The target is a zinc transporter.

Target sequence: MIFNKTTIRNHHGHDHEHDQEHCHSHCSGGSVAENKDEKTLNILLVHWVNHNESHEEGFREWVDKARDMGKEETANNIEEAIKYLRKANEMLLEAKKNM

Starting minibinder: SRLKILSPRLRRIARRVVRRVKAFIRREGRPIPREIARIIAEEVKREGLSEEEGVDILLRVLANLKFLTHRQIERIVKFFYNML

All structures and binding changes here come from a computer model's assessment of each variant's interface, and none is measured.

The first design carries I73V and is predicted to bind better than the starting binder. Position 73 lies in the binder's helix 4, where isoleucine and valine both rest against the target's His47. Valine keeps the branched, nonpolar shape with one carbon fewer. It may fit more comfortably beside the histidine ring, although the unchanged contact does not itself explain the gain. This design becomes the current lead.

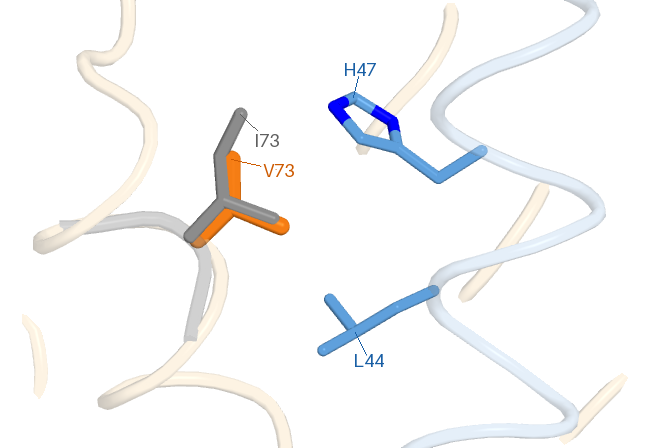
I73V beside the target's Leu44 and His47, with the old side chain in gray, the new one in orange and target residues in blue. Throughout, dashed lines are the polar contacts of just the one model drawn; the description keeps to bonds found in a majority of the models.

With R2F, E74R and V77L together, estimated affinity is lower than that of the current lead. In the binder's opening loop, Arg2 lies against the target's Val49 and Leu93, makes a backbone hydrogen bond to Asn50 and forms a salt bridge with Glu53. Phenylalanine offers only nonpolar contact, with the target's Val46 and Leu93. In helix 4, Arg74 meets the target's Leu44 more fully than glutamate does, and Leu77 keeps valine's partners, Thr40 and Ile43. The binder shifts, gaining hydrogen bonds to the target's His47 and His51 while its own Lys78, Tyr81 and Asn82 lose contacts. No single edit can be blamed, and none is kept.

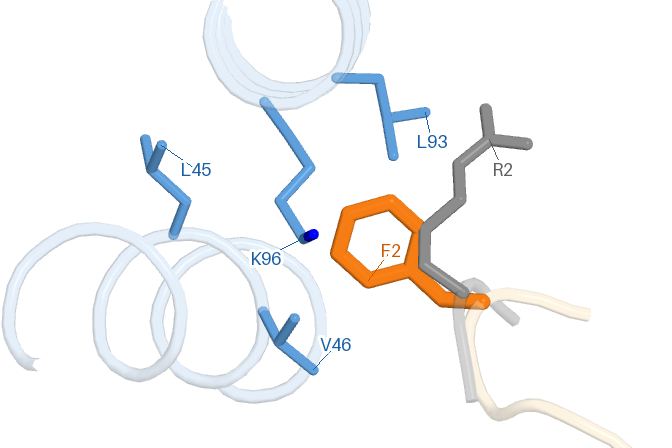
R2F, with the old binder laid onto the new pose, near the target's Leu45, Val46, Leu93 and Lys96.

Combining R2H, V73I and R75Q makes the predicted interaction suffer. The binder's His2 preserves most of arginine's contacts, but its link to the target's Glu53 is a hydrogen bond in place of a salt bridge. Gln75 gives up arginine's contact with the target's Met1, and the binder moves, drawing its Lys66 off the target's Ser54. Ile73 still meets the target's His47. Since V73I undoes a favorable edit, it plausibly contributes to the loss.

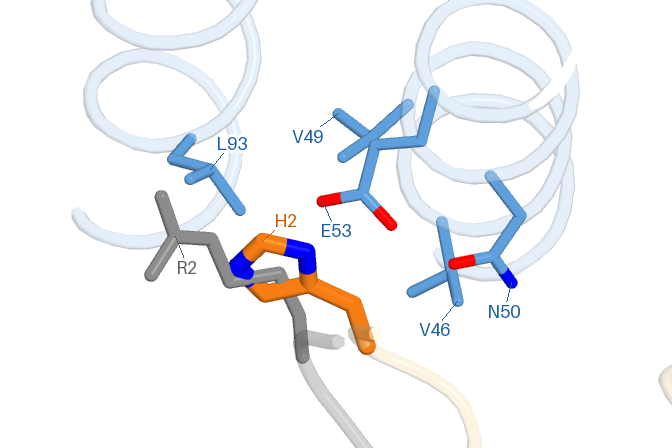
R2H among the target's Val46, Val49, Asn50, Glu53 and Leu93.

For R75F, the computed comparison with the current lead is flat for binding. Arg75, in the binder's helix 4, leans on the target's Met1, whereas phenylalanine finds no lasting partner in a shifted pose. A large nonpolar ring generally helps only when it has a surface to cover.

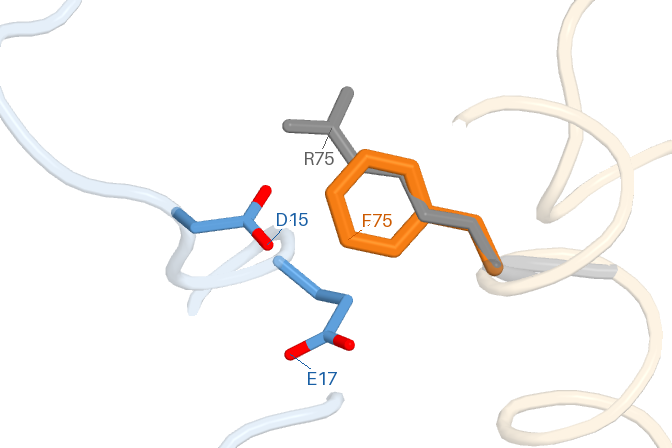
R75F, with the old binder laid onto the new pose, near the target's Asp15 and Glu17.

Versus the current lead, R75Q alone is predicted to bind equally well. Neutral glutamine again lets go of the target's Met1, at no apparent cost. This suggests that the earlier loss with R2H, V73I and R75Q owes little to position 75.

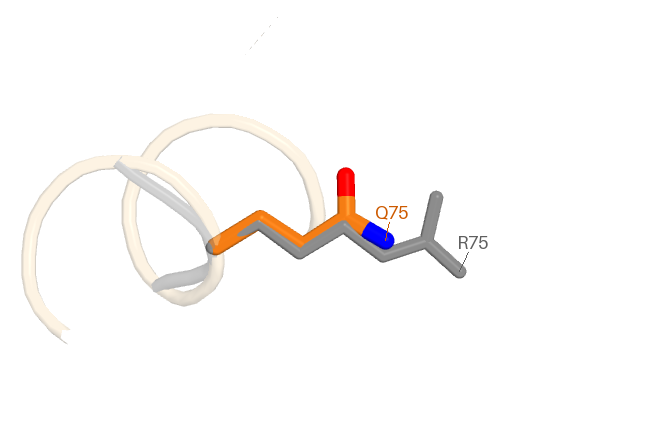
R75Q, with the old binder laid onto the new pose and no target residue near enough to draw.

The R75K variant's affinity is estimated to be close to that of the current lead. Lysine retains the positive charge but not the contact with the target's Met1. Aromatic, neutral polar and charged replacements thus fare alike, so this position appears to contribute little. Arg75 stays.

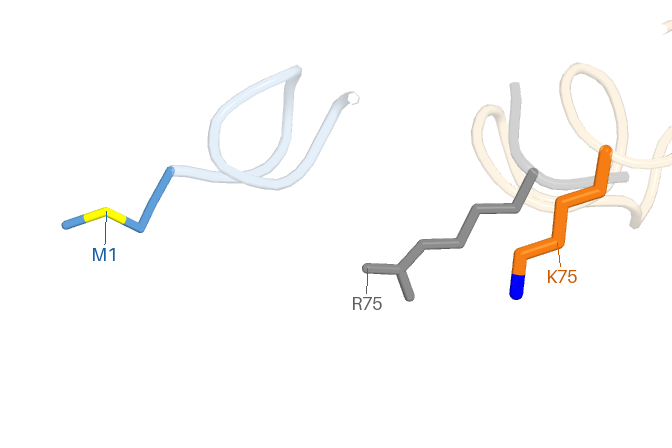
R75K with the target's Met1.

With S1Q, the modelled interaction is essentially unaffected. The binder's Ser1 makes a backbone hydrogen bond to the target's Glu53, while glutamine only grazes the target's Lys96. The neighboring Arg2 also loses its backbone bond to the target's Asn50. These bonds at the tip of the binder seem dispensable, perhaps because water readily replaces them.

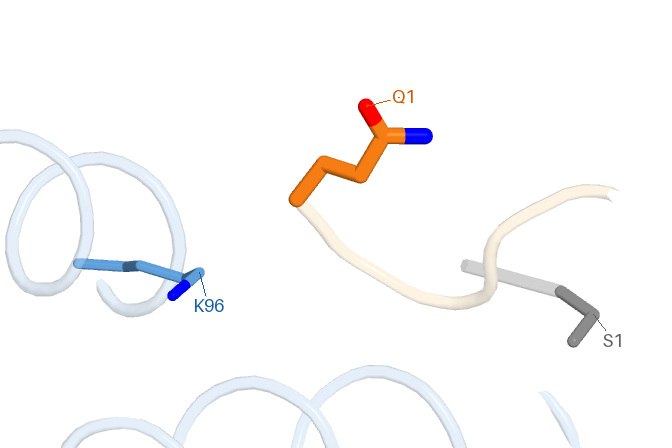
S1Q, with the old binder laid onto the new pose, near the target's Lys96.

Computed against the current lead, V73Y comes out negative for binding. Tyrosine keeps valine's contact with the target's His47 and extends to His51. Elsewhere, the binder's Leu62 settles against His47, while its Lys66 leaves the target's Ser54. Reaching more of the target does not guarantee a better fit. Both tyrosine and isoleucine trail valine, which suggests that this site suits a small side chain.

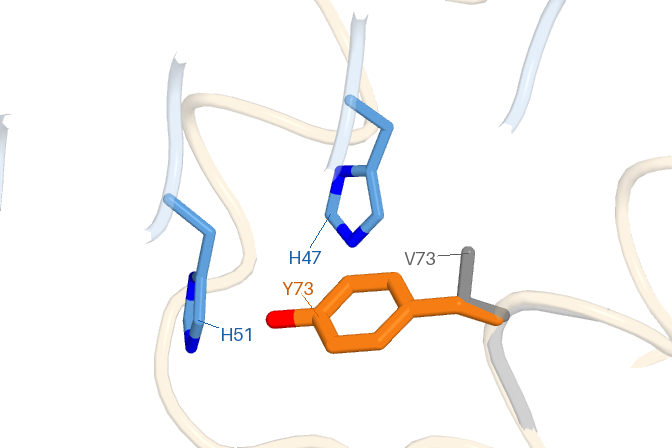
V73Y, with the old binder laid onto the new pose, beside the target's His47 and His51.

Relative to the current lead, L62Y is predicted to bind far worse. Leu62, in the binder's helix 3, makes only glancing contact with the target's His47. The tyrosine variant cannot be placed reliably on the target, so there are no new contacts to interpret. One possibility is that leucine's shape supports the binder's own packing beside the interface, and a rigid ring with a polar tip disturbs it.

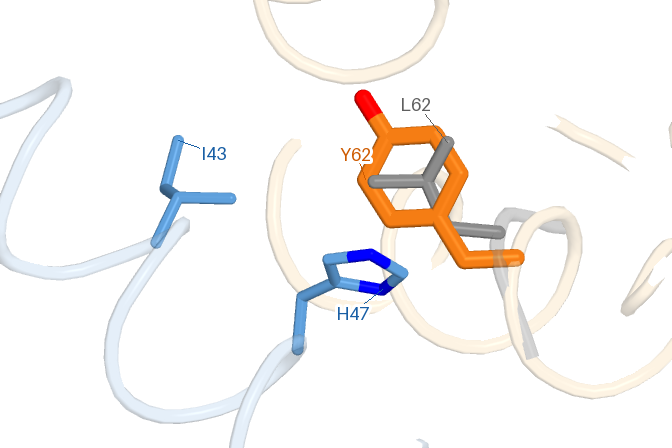
L62Y with the target's Ile43 and His47.

The estimated affinity of the N82Y design is about that of the current lead. Near the end of the binder's helix 4, Asn82 hydrogen bonds to the target's Lys36. Tyrosine merely brushes that lysine, and the pose shifts. Either the bond is worth little or the movement compensates for it, and the edit is not kept.

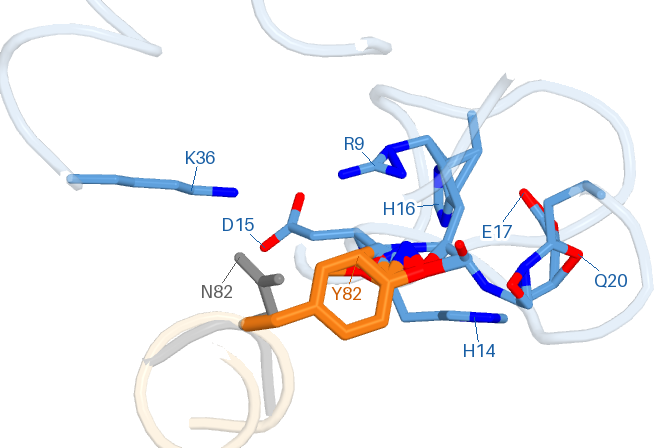
N82Y, with the old binder laid onto the new pose, among target residues including Arg9, His14, Glu17 and Lys36.

When R2S, L62T and V73Y are combined, the predicted interaction suffers greatly. In the current lead, Arg2 engages the target around Glu53, and Leu62 and Val73 lie by the target's His47. The variant yields no trustworthy arrangement for comparison. V73Y is unfavorable alone, and small, polar threonine may be a poor substitute for leucine, but the shares of these edits cannot be separated.

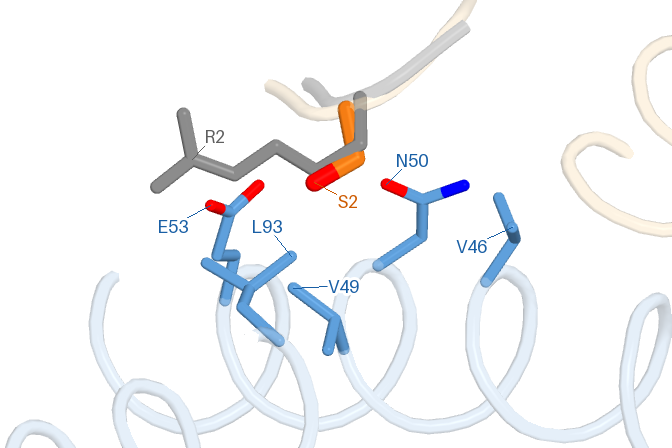
R2S, with the variant laid onto the earlier design's pose, near the target's Val46, Val49, Asn50, Glu53 and Leu93.

For K66G, K78R and N82D together, the computed outcome is positive for binding. The binder's Arg78 keeps lysine's contact with the target's Thr40 and adds a salt bridge to Asp37. Its Asp82 turns the hydrogen bond with the target's Lys36 into a salt bridge. In the loop before helix 4, Gly66 gives up lysine's contact with the target's Ser54 and only skims His51, and the pose shifts.

Binder positions 78 and 82 are about one helical turn apart, so they can present a positive and a negative charge to adjacent target residues of opposite sign. That match is a plausible source of the gain, though no edit is tested alone. All three are carried forward in the current lead.

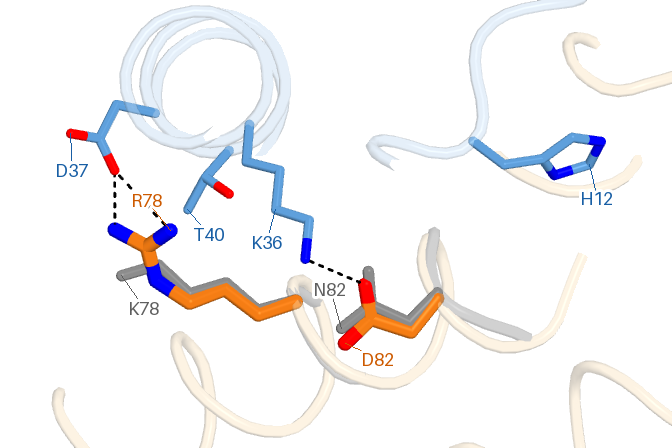
K78R and N82D, with the old binder laid onto the new pose, near the target's His12, Lys36, Asp37 and Thr40.

Against this lead, a design with K4L, L59F and H70N is expected to bind far worse. Leu59, in the binder's helix 3, spans the target's Ile43, Val46 and His47, whereas phenylalanine loses His47. The binder's His70 lies against the target's Trp48 and hydrogen bonds to it, but asparagine hardly reaches it. Leu4 loses lysine's faint contact with the target's Met1. The binder also shifts, and its opening loop sheds contacts with the target's Val49, Asn50 and Glu53. A poorly fitting ring at the center could cause such disruption, but the other edits may share the blame.

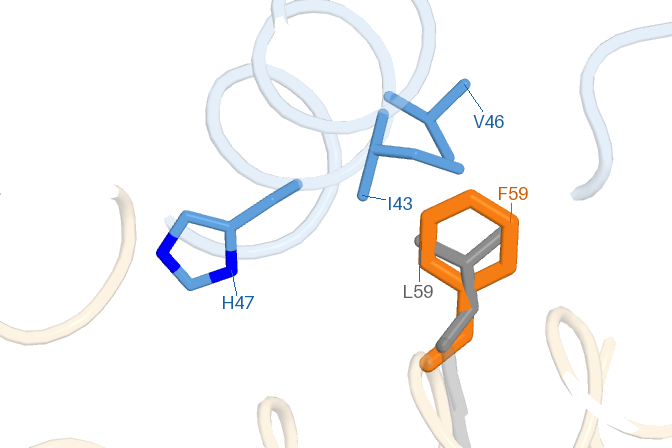
L59F beside the target's Ile43, Val46 and His47.

The E52Y design has an estimated affinity near that of the current lead. Glu52, in the binder's helix 3, touches the target's Asn4, while tyrosine holds no consistent contact in a shifted pose. As with position 75, a contact near the start of the target chain seems to matter little.

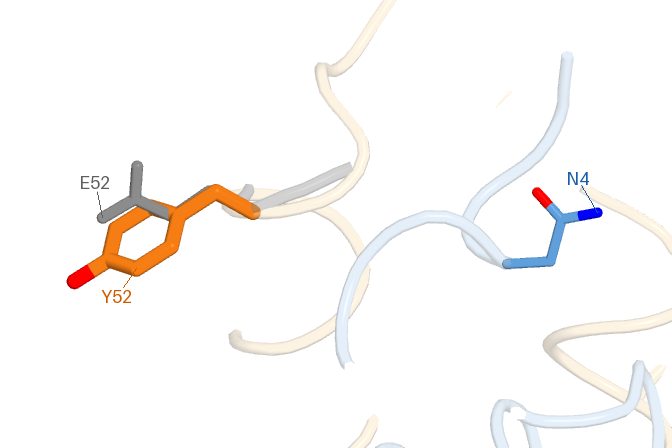
E52Y with the target's Asn4.

R2H alone leaves the predicted interaction about the same. In the current lead, Arg2 lies against the target's Val49 and holds Glu53 through a salt bridge and a backbone hydrogen bond. As the pose adjusts, histidine meets the target's Val49 and Leu93, hydrogen bonds to Glu53 and makes a backbone bond to Asn50. This adds to the suspicion that V73I drives the earlier loss with R2H and R75Q, although the surrounding sequence now differs.

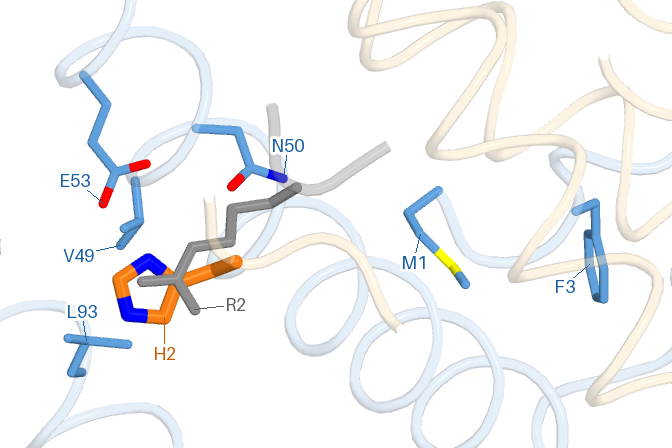
R2H among target residues including Val49, Asn50, Glu53 and Leu93.

The computed result for R2S is flat against the current lead. Serine is too short to reproduce arginine's packing or its salt bridge with the target's Glu53, and makes just a backbone hydrogen bond to Asn50. In this background, a long, charged side chain at binder position 2 appears unnecessary. Arg2 nevertheless stays, since replacing it brings no gain.

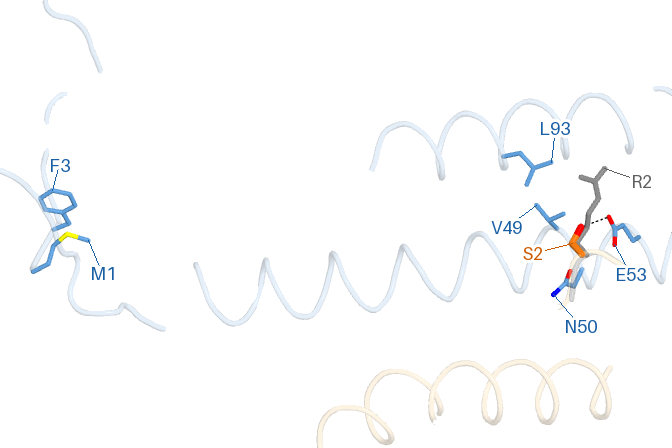
R2S among target residues including Val49, Asn50, Glu53 and Leu93.

Versus the current lead, Y81L is predicted to bind better. Tyr81, in the binder's helix 4, rests on the target's Lys39 and Ile43, and leucine keeps both while adding Thr40. Its compact, branched side chain probably nestles against the target helix more easily than a flat ring does. The gain comes despite a shift that brings the binder's Arg78 near the target's like-charged Lys36 and costs Arg2 its contact with the target's Val49 and its salt bridge to Glu53. Y81L joins the current lead.

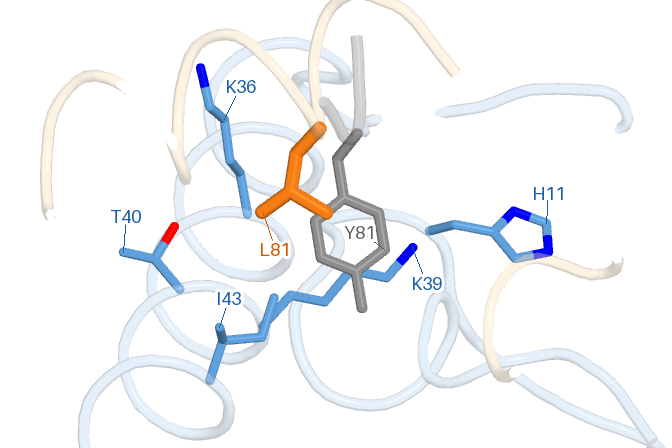
Y81L with the target's His11, Lys36, Lys39, Thr40 and Ile43.

With H70P, affinity is estimated to remain close to that of the current lead. The binder's His70 now has only marginal contact with the target's Trp48, and proline has no stable partner. Proline often disrupts helices, but may be tolerated here because it lies near the start of helix 4. The edit is not kept.

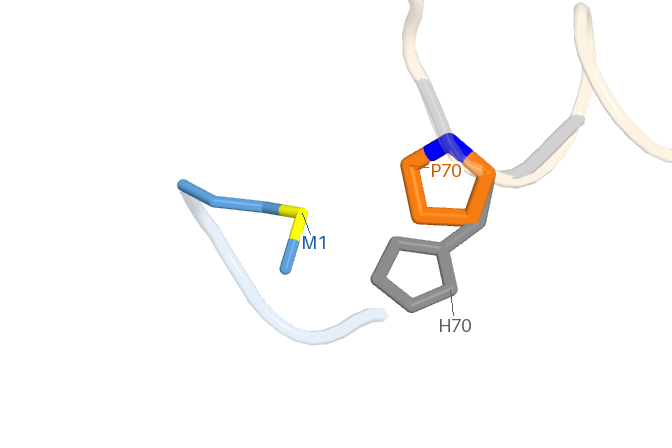
H70P, with the old binder laid onto the new pose, near the target's Met1.

Under S1H, the modelled interaction is effectively unchanged. The binder's Ser1 lightly touches the target's Glu53 and Glu57, whereas histidine lies against Val49, Glu53 and Leu93. The fuller contact brings no evident benefit, perhaps because pinning down a mobile chain end has a cost of its own.

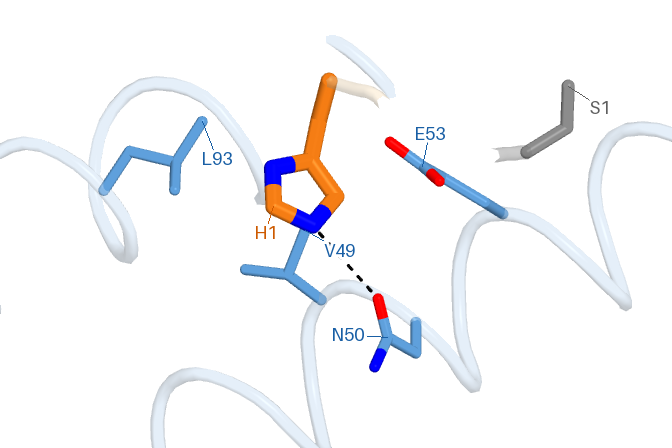
S1H, with the old binder laid onto the new pose, near the target's Val49, Asn50, Glu53 and Leu93.

The best design overall carries K66G, I73V, K78R, Y81L and N82D. It is predicted to bind far better than the starting binder, and its interface is modelled with confidence.

Final sequence: SRLKILSPRLRRIARRVVRRVKAFIRREGRPIPREIARIIAEEVKREGLSEEEGVDILLRVLANLGFLTHRQVERIVRFFLDML

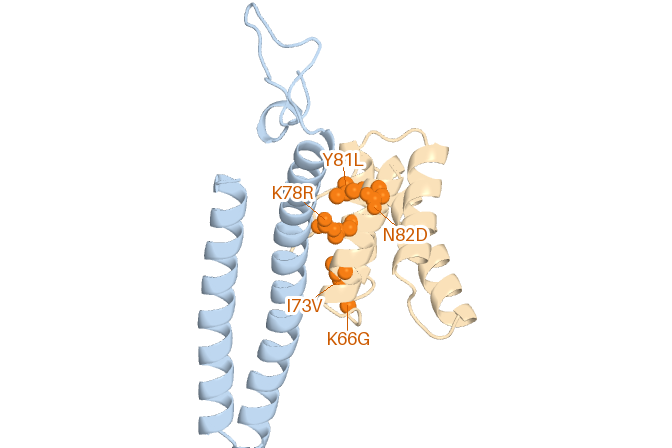
The whole final complex, with the target in pale blue, the binder in pale orange and side chains that differ from the start as orange spheres.

The predictions favor a binder that covers the target's helical surface at Thr40, Ile43, Val46 and His47 with modestly sized aliphatic side chains. Binder helix 3 supplies Val55, Leu58, Leu59 and Leu62, and helix 4 supplies Val73, Val77 and Leu81. Single edits give the clearest preferences: valine over isoleucine or tyrosine at 73, and leucine over tyrosine at both 62 and 81. Leucine also looks the safer choice at 59, though that evidence comes from combined edits, and positions 55 and 58 are untested.

Beside this patch, the predictions favor complementary charges. The binder's Glu51 pairs with the target's Lys39, Arg78 with Asp37, and Asp82 with Lys36. The first pair is present from the start, and the others are supported only as a group with Gly66. Binder positions 1, 2, 52, 70 and 75 tolerate the single edits tried but gain nothing from them. The main thing to avoid is aromatic bulk facing the target's Ile43 and His47, even at a position such as 62 whose existing contact looks slight.